# Side-chain chemistry at an antibody interface with HxlR

This site on HxlR, an HTH-type transcriptional activator from *Bacillus subtilis*, posed a problem of mixed chemistry. Acidic and basic side chains lay among aromatic and aliphatic ones on a largely helical surface, so a binder had to cover nonpolar patches without burying unpaired charges.

Target sequence: MSRMDDKRFNCEKELTLAVIGGKWKMLILWHLGKEGTKRFNELKTLIPDITQKILVNQLRELEQDMIVHREVYPVVPPKVEYSLTPHGESLMPILEAMYEWGKGYMELIDIDKNVMKESL

Starting antibody Fv: VH: QVQLVQSGAEVKKPGASVKVSCKASGYTFNLHQIHWVRQAPGQGLEWMGRINVITGKTKYAPRLQDRVTMTRDTSTSTVYMELSSLRSEDTAVYYCARKEGYIGDYWGQGTTVTVSS VL: DVVMTQSPLSLPVTLGQPASISCKSSQSVYKNRYSSDLNWFQQRPGQSPRRLIYEASKRASGVPDRFSGSGSGTDFTLKISRVEAEDVGVYYCMQDLNFPFTFGQGTRLEIK

Predicted starting complex, target first:
């Protein structure tokens, strides 16, 4: 069952925000899209401000939404990898467009580039 | 189509001032920053400064800060760059340019300023 | 000021062959993991400059895919995979992380 079955949306854009919104999901998707497959600890290193508990929950939701693929390899110790599904890959042009729009908006309102965190 | 059209060539004596205009058309003037870049004969490019056309806020290269003033007139979609206390070293082609996050850059055709005695 | 140093300053190239231009900055122009505030401009003879590359590796609108940029931090490269006659001109790198924005001294590309 979809995480979206109990939700109501004003339009399709609101559904998109429900999938990618929040503090962490776009960062996770960006790293997976730019660098490809990652292990959990690699993602944690790329996003040092996220707690382990939160990262587990974010990845679970992205997997449930069919945006992230989780692969478990039966070795000792178990190897777990995360990657974008084809649906997840299709979000990358949208994230790129959001990034480009944000840069233009920064110029419009004349804010300092330093407000962006360098910990990415 | 976005166009940046600059005022014509100028010949000035040392110690004078020059004011170059840059008129934008084909796009909303008040959504972007305008940069000024100059190029001395046979030389490379030098960034002079920029103006936010909405707020009027400016940033100038420190070497020129005491001599350069950038202003805008939103009613005519025009930006101005004024350089005072001209020296022979200020002989150059002066360009206005608009940085664009989605569409790419637009440059004026250039304005030749010659400073000679 | 961040000093941008290009090499070579003169680059004769045979038509259809690749070309490569190096740019080094005196200070890092690193923006984030995926991006540096490094641009490449082309100025054809008698024309205004035009941006080819921004954020080190992204092609500006309308720029052919034979142009590519790479590098991060302080060391950057512009490559042309197959030089065409229309590529003759001067190429400049430019950083826009720190005021004042600064250009390299230029690389003149010519067909030999």
């Amino acid at each position: 069952m979809s995480r979206m079955d109990d939700k109501r949306f004003n339009c399709e854009k609101e559904l998109t925000l429900a999938v990618i919104g929040g503090k962490w999901k776009m960062l996770i998707l960006w790293h997976l899209g730019k660098e490809g497959t990652k292990r959990f600890n690699e993602l944690k290193t790329l996003i040092p401000d996220i707690t382990q508990k939160i990262l587990v929950n974010q990845l679970r939701e992205l997997e449930q939404d069919m945006i992230v693929h989780r692969e478990v390899y039966p070795v000792v110790p178990p190897k777990v990898e995360y990657s974008l599904t084809p649906h997840g890959e299709s979000l990358m042009p949208i994230l790129e467009a959001m990034y480009e729009w944000g840069k233009g908006y920064m110029e419009l309102i004349d804010i300092d580039k330093n407000v962006m965190k360098e910990s990415l | 189509q976005v166009q940046l059209v600059q005022s014509g060539a100028e010949v000035k004596k040392p110690g004078a001032s020059v004011k170059v205009s840059c008129k934008a058309s084909g796009y909303t003037f008040n959504l972007h920053q305008i940069h000024w870049v100059r190029q001395a004969p046979g030389q490379g490019l030098e960034w002079m400064g920029r103006i936010n056309v909405i707020t009027g806020k400016t940033k100038y290269a420190p070497r020129l800060q005491d001599r350069v003033t950038m202003t805008r007139d939103t009613s005519t979609s025009t930006v101005y760059m004024e350089l005072s206390s001209l020296r022979s070293e200020d002989t150059a082609v002066y360009y206005c340019a608009r940085k664009e996050g989605y569409i790419g850059d637009y440059w004026g055709q250039g304005t030749t300023v010659t400073v000679s005695s | 000021d961040v000093v941008m140093t290009q090499s070579p300053l003169s680059l004769p190239v045979t038509l259809g062959q690749p070309a490569s231009i190096s740019c080094k900055s005196s200070q890092s122009v690193y923006k984030n993991r995926y991006s540096s505030d490094l641009n490449w401009f082309q100025q054809r003879p008698g024309q205004s400059p035009r941006r080819l590359i921004y954020e080190a590796s992204k092609r500006a609108s309308g720029v052919p895919d034979r142009f590519s940029g790479s590098g991060s931090g302080t060391d950057f490269t512009l490559k042309i995979s197959r030089v065409e006659a229309e590529d003759v001109g001067v190429y400049y790198c430019m950083q826009d992380l720190n005021f004042p924005f600064t250009f390299g001294q230029g690389t003149r590309l010519e067909i030999k």

All structures and binding effects were computational predictions, not experimental measurements. Binder residues carry H: (heavy chain) or L: (light chain), target residues have no prefix, and numbering is sequential along each chain. Each mutant was made from the current lead, the best design up to that point.

## 1. H:I103R

Against the target, the H:I103R mutant was predicted to perform worse than the starting design. H:Ile103, in CDR-H3, had no persistent target contact, and the arginine mutant could not be placed reliably, so contacts did not explain the loss.

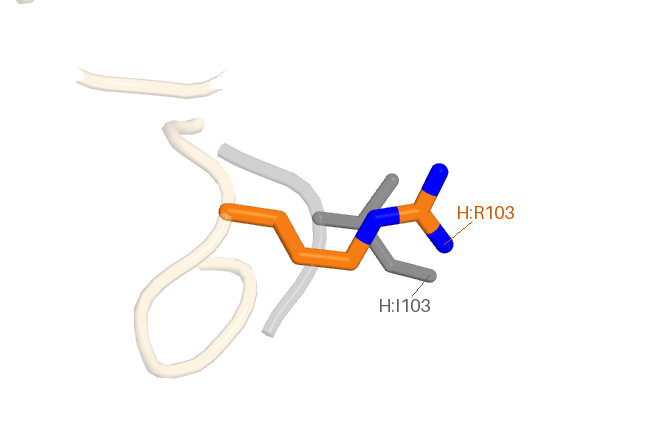
H:I103R is shown with the old side chain gray and the new one orange; target residues, blue elsewhere, are too distant to appear. Each close-up shows one of several predicted models, with close polar atoms joined by dashes; some don't hold up in repeat predictions, and the text doesn't count them.

## 2. L:K31Y

Predicted binding with L:K31Y improved greatly, and this mutant became the current lead. In CDR-L1, the lysine had hydrogen-bonded to Tyr99, whereas tyrosine packed against Tyr99, Lys103 and Lys113. A neutral ring probably suited these lysine neighbours better than another positive charge. Elsewhere, L:Asp37 lost its salt bridge to Lys113, while H:Asn52 and H:Thr55 gained hydrogen bonds to Asp110.

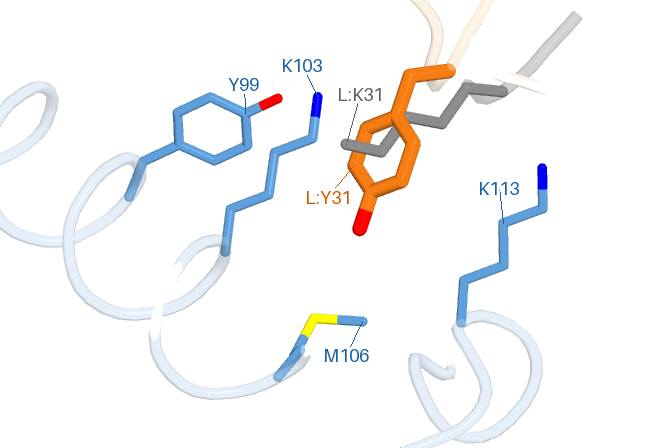
L:K31Y is shown with target Tyr99, Lys103, Met106 and Lys113.

## 3. H:Q33V

The modelled interface with H:Q33V was slightly better than the current lead's, and the mutation was kept. The CDR-H1 glutamine had hydrogen-bonded to the Glu107 backbone, while valine only grazed that residue. The bond may not have repaid the cost of desolvating an amide.

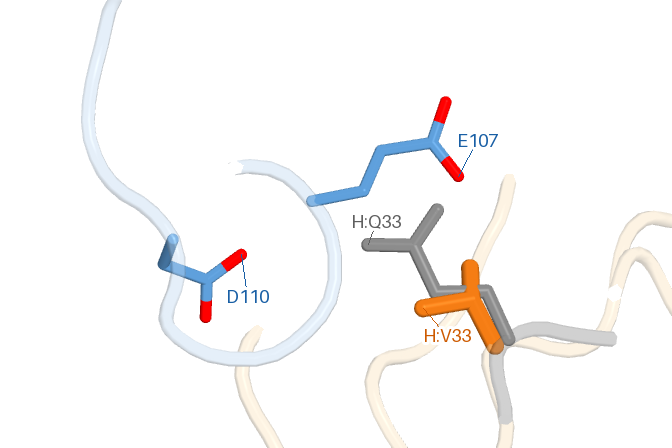
H:Q33V is shown with target Glu107 and Asp110.

## 4. L:R33T

Under L:R33T, predicted affinity went down. The CDR-L1 arginine had formed a salt bridge with Glu35 and rested against Leu46. Threonine, short and uncharged, held no lasting contact, and new contacts from L:Asn32 to the target's C-terminus apparently did not compensate.

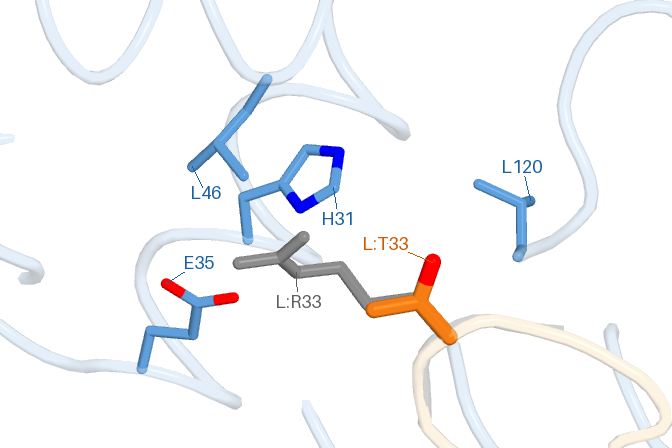
L:R33T is shown with target His31, Glu35, Leu46 and Leu120.

## 5. L:Y54K

The L:Y54K mutant was predicted to perform on par with the current lead and was not kept. This framework tyrosine had packed against Glu100 and hydrogen-bonded to it. Lysine formed a salt bridge instead, suggesting that either kind of partner suited the carboxylate.

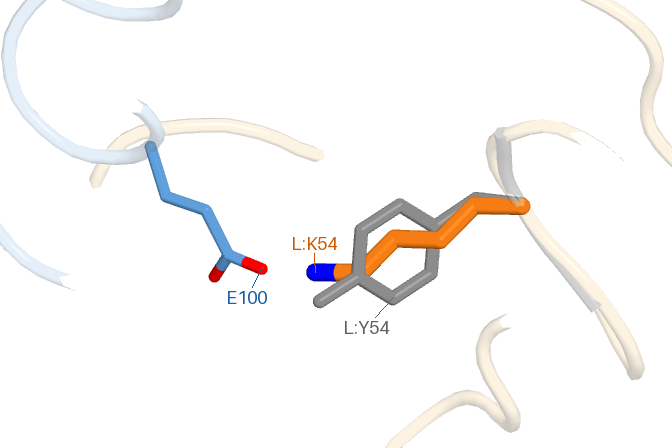
L:Y54K is shown with target Glu100.

## 6. H:T55R

Computed binding with H:T55R held, leaving the current lead unchanged. The CDR-H2 threonine had hydrogen-bonded to Asp110. Arginine did not pair with that acid, but lay against Ile109 and bonded to its backbone, apparently an even trade.

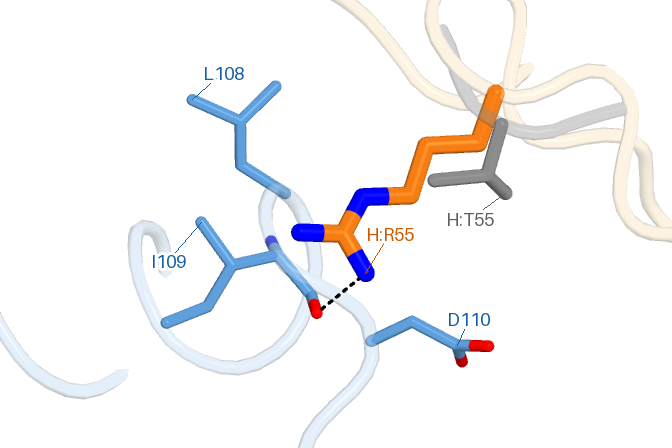
H:T55R is shown with target Leu108, Ile109 and Asp110.

## 7. L:K58G

The modelled interface with L:K58G was worse than the current lead's. The CDR-L2 lysine had formed salt bridges with Glu96 and Glu100. Glycine offered these acids nothing, and L:Tyr54 also lost its hold on Glu100. The lost pairing probably mattered, although glycine may also have loosened the loop.

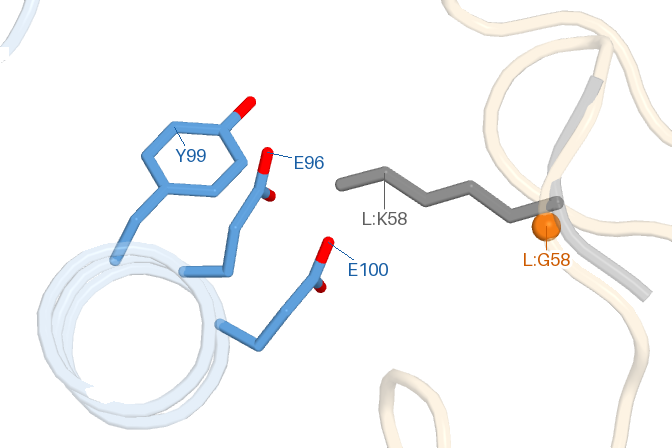
L:K58G is shown with target Glu96, Tyr99 and Glu100.

## 8. H:I54Y

Under H:I54Y, predicted affinity held steady, and isoleucine stayed. Either side chain at this CDR-H2 position packed against Leu108. The larger ring found no additional partner, so isoleucine seemed to supply enough nonpolar surface.

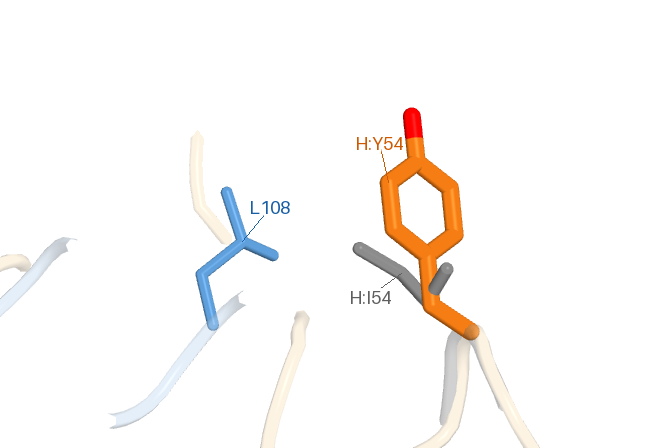
H:I54Y is shown with target Leu108.

## 9. H:K99Y

In the predictions, the H:K99Y mutant probably performed worse than the current lead. The CDR-H3 lysine had formed a salt bridge with Glu107, whereas tyrosine made no stable target contact. Losing the charge pair may have contributed, but the decline itself was uncertain.

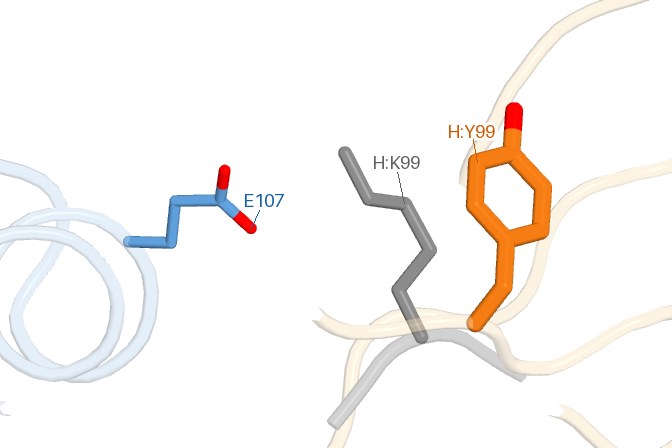
H:K99Y is shown with target Glu107.

## 10. H:N52I

Predicted binding with H:N52I improved slightly, and the mutation was carried forward. In CDR-H2, asparagine had hydrogen-bonded to Asp110 and the Leu108 backbone. Isoleucine packed against the same residues, and H:His35 gained a hydrogen bond to Glu107. Nonpolar contact beside the leucine may have been worth a little more than the amide's bonds.

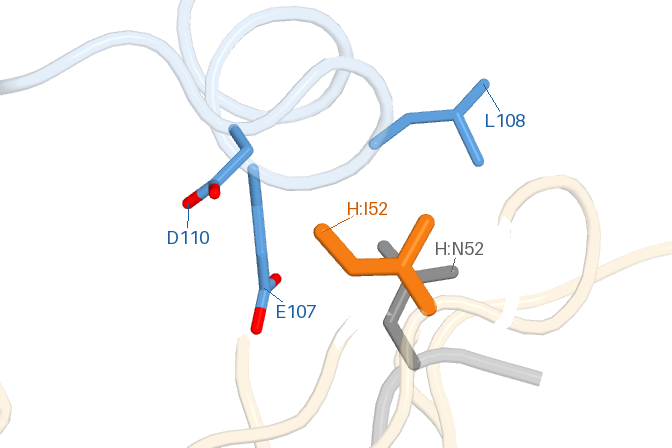
H:N52I is shown with target Glu107, Leu108 and Asp110.

## 11. L:Y34Q

The modelled interface with L:Y34Q was far worse than the current lead's. This CDR-L1 tyrosine had nestled among Trp30, His31, Lys34 and Glu35, hydrogen-bonding to His31 and Glu35. Glutamine touched only Trp30 and Tyr99, and the neighbouring salt bridge from L:Arg33 to Glu35 also disappeared. A flexible polar side chain apparently could not replace the ring.

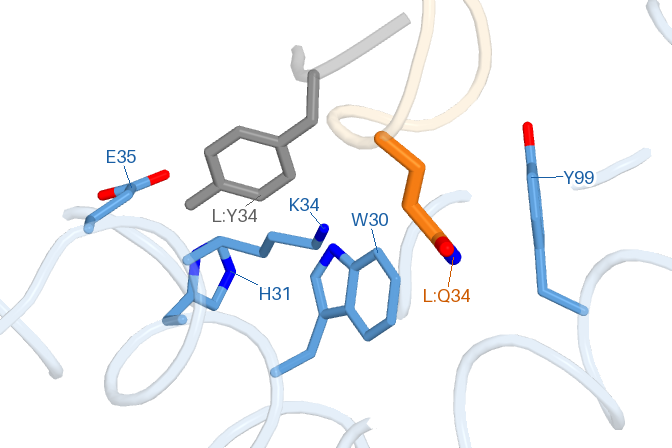
L:Y34Q is shown with target Trp30, His31, Lys34, Glu35 and Tyr99.

## 12. H:K99F

Under H:K99F, predicted affinity held steady, and lysine stayed. Like tyrosine at this position, phenylalanine gave up the Glu107 salt bridge without engaging the target, so that bridge appeared dispensable. New light-chain contacts with Lys113, Glu118 and Leu120 may have compensated. Because the current lead had changed in between, the aromatic mutants were not directly comparable.

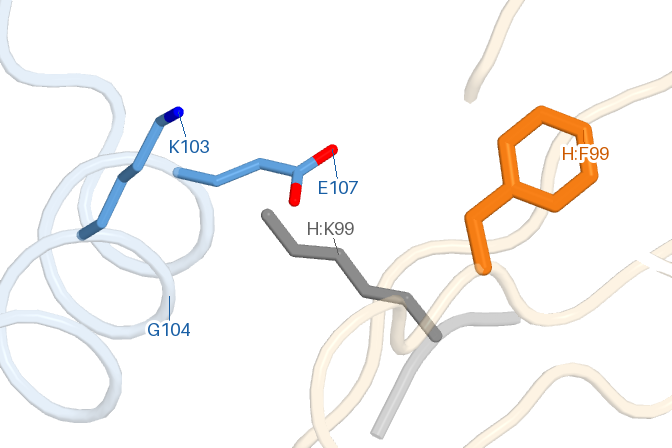
H:K99F is shown with target Lys103, Gly104 and Glu107.

## 13. H:V33I

The H:V33I mutant was predicted to perform slightly better than the current lead and replaced it. Valine by now packed against Glu107, as did isoleucine, whose extra carbon may have filled the space more snugly. The L:Tyr31 backbone gained a hydrogen bond to Lys113, while H:His35 lost its bond to Glu107.

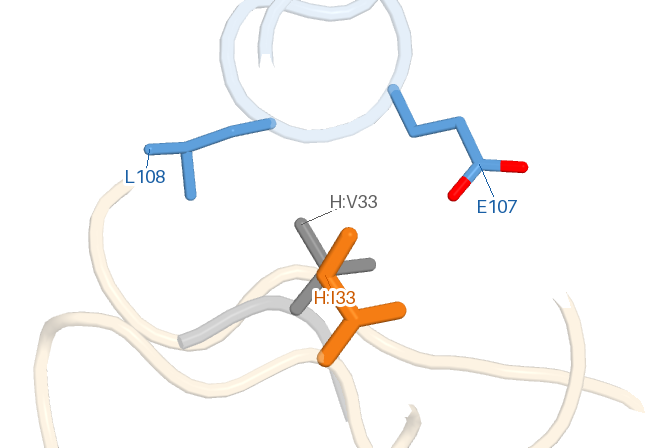
H:V33I is shown with target Glu107 and Leu108.

## 14. H:K57N

Computed binding with H:K57N held, and the mutation was not kept. The CDR-H2 lysine had lain against Asp110 in a salt bridge. Asparagine hydrogen-bonded to the same acid, suggesting that a neutral donor could serve here.

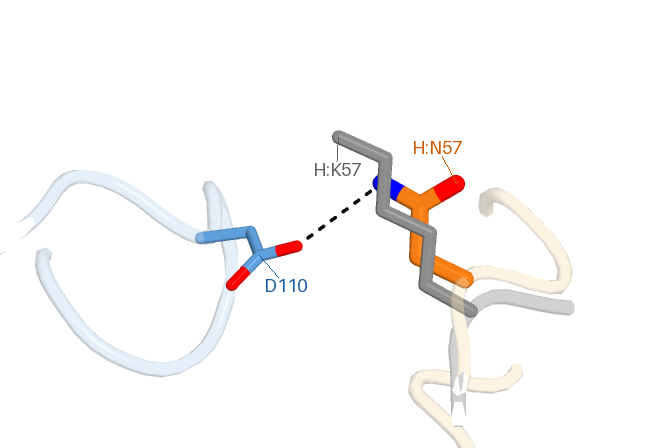
H:K57N is shown with target Asp110.

## 15. H:K57R

The modelled interface with H:K57R was about equal to the current lead's, so lysine again remained. Arginine preserved the packing and salt bridge with Asp110, as befitted another long cation. H:Lys99 lost its bridge to Glu107 without evident net cost.

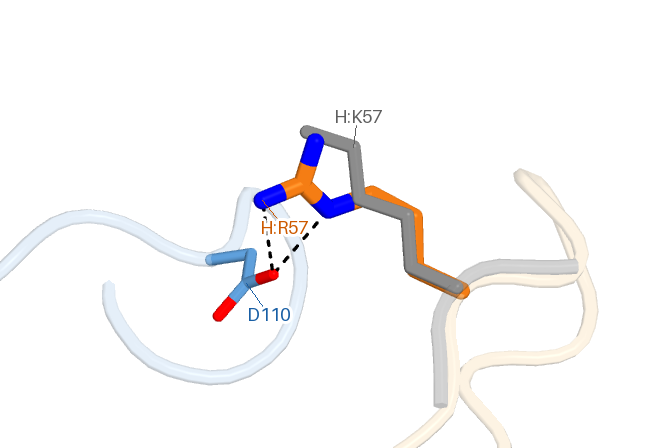
H:K57R is shown with target Asp110.

## 16. L:E55L

Under L:E55L, predicted affinity went down. The CDR-L2 glutamate had packed against Tyr99, hydrogen-bonded to it and formed a salt bridge with Lys103. Leucine merely leaned on Lys103, which suggested that the carboxylate mattered more than bulk.

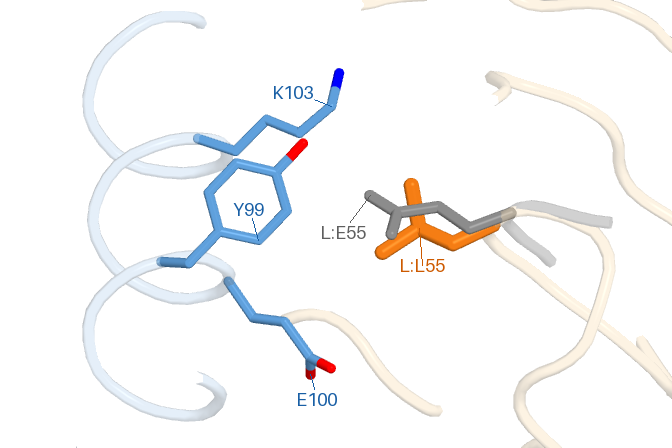
L:E55L is shown with target Tyr99, Glu100 and Lys103.

## 17. L:Y34L

The L:Y34L mutant was predicted to perform far worse than the current lead. Leucine still touched Lys34 and Glu35, but lacked tyrosine's hydrogen bonds and its packing against Trp30 and His31. Taken with the glutamine mutant, this implied that neither hydrophobicity nor polarity alone sufficed.

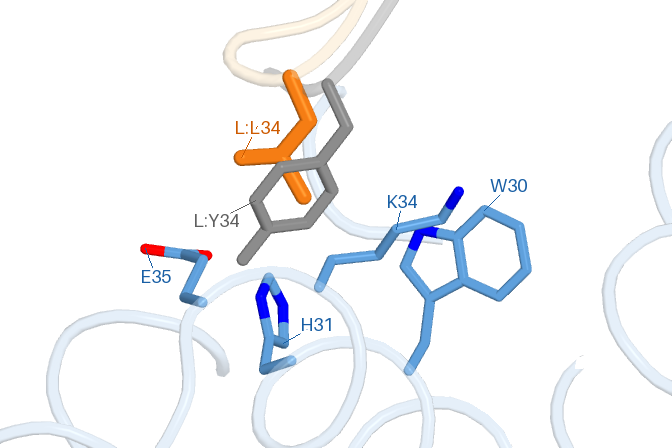
L:Y34L is shown with target Trp30, His31, Lys34 and Glu35.

## 18. H:Y102Q

Predicted binding with H:Y102Q held, and tyrosine stayed. This CDR-H3 residue had packed against Lys103 and hydrogen-bonded to it, while glutamine only brushed Glu100 and Trp101. The tyrosine's partners had shifted between mutants, consistent with a loosely held side chain that contributed little.

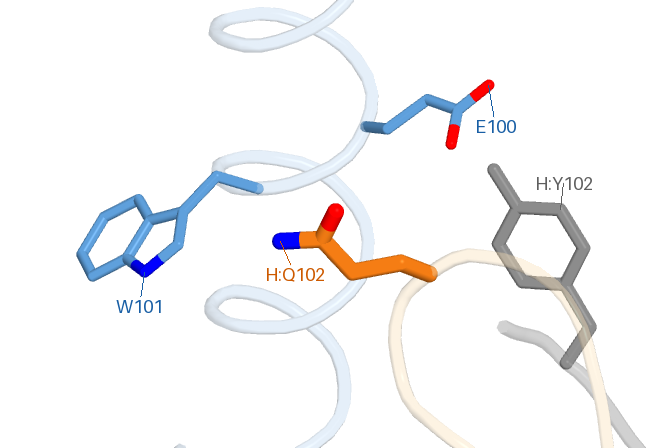
H:Y102Q is shown with target Glu100 and Trp101, with the old binder laid onto the new pose.

## The final design

The best design overall was mutant 13, predicted to bind far better than the start. It carried L:K31Y, H:N52I and H:Q33I, the last reached through valine.

Final sequence: VH: QVQLVQSGAEVKKPGASVKVSCKASGYTFNLHIIHWVRQAPGQGLEWMGRIIVITGKTKYAPRLQDRVTMTRDTSTSTVYMELSSLRSEDTAVYYCARKEGYIGDYWGQGTTVTVSS VL: DVVMTQSPLSLPVTLGQPASISCKSSQSVYYNRYSSDLNWFQQRPGQSPRRLIYEASKRASGVPDRFSGSGSGTDFTLKISRVEAEDVGVYYCMQDLNFPFTFGQGTRLEIK

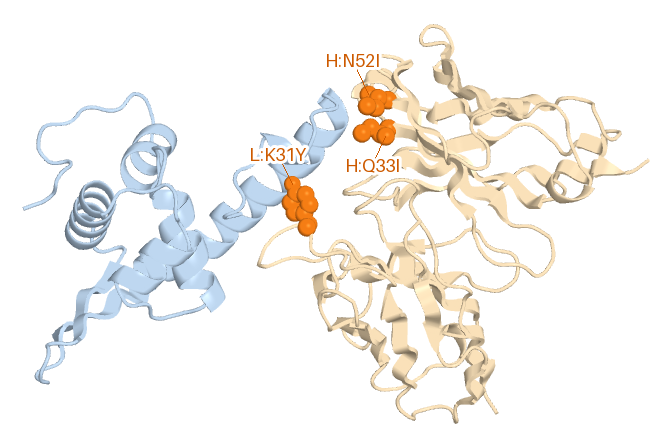
The whole final complex is shown with the target pale blue, the binder pale orange and side chains that differ from the start as orange spheres.

## What HxlR wanted from a binder

The predictions favored an interface carried by the light chain. L:Tyr34 supplied a ring and hydroxyl to the patch of Trp30, His31, Lys34 and Glu35, and L:Tyr31 placed a neutral ring among Tyr99, Lys103 and Lys113. Around them, matched charges were preferred: L:Arg33 for Glu35, L:Glu55 for Lys103, and L:Lys58 for Glu96 and Glu100.

On the heavy chain, the predictions modestly favored the branched nonpolar H:Ile33 and H:Ile52 against Glu107, Leu108 and Asp110. Positions H:54, H:55, H:57, H:102 and L:54 tolerated the replacements tried, while H:99 gave mixed results.

The changes to avoid, by these predictions, were replacing the L:Tyr34 ring, returning lysine to L:31, removing the matched light-chain charges, and putting arginine at H:103.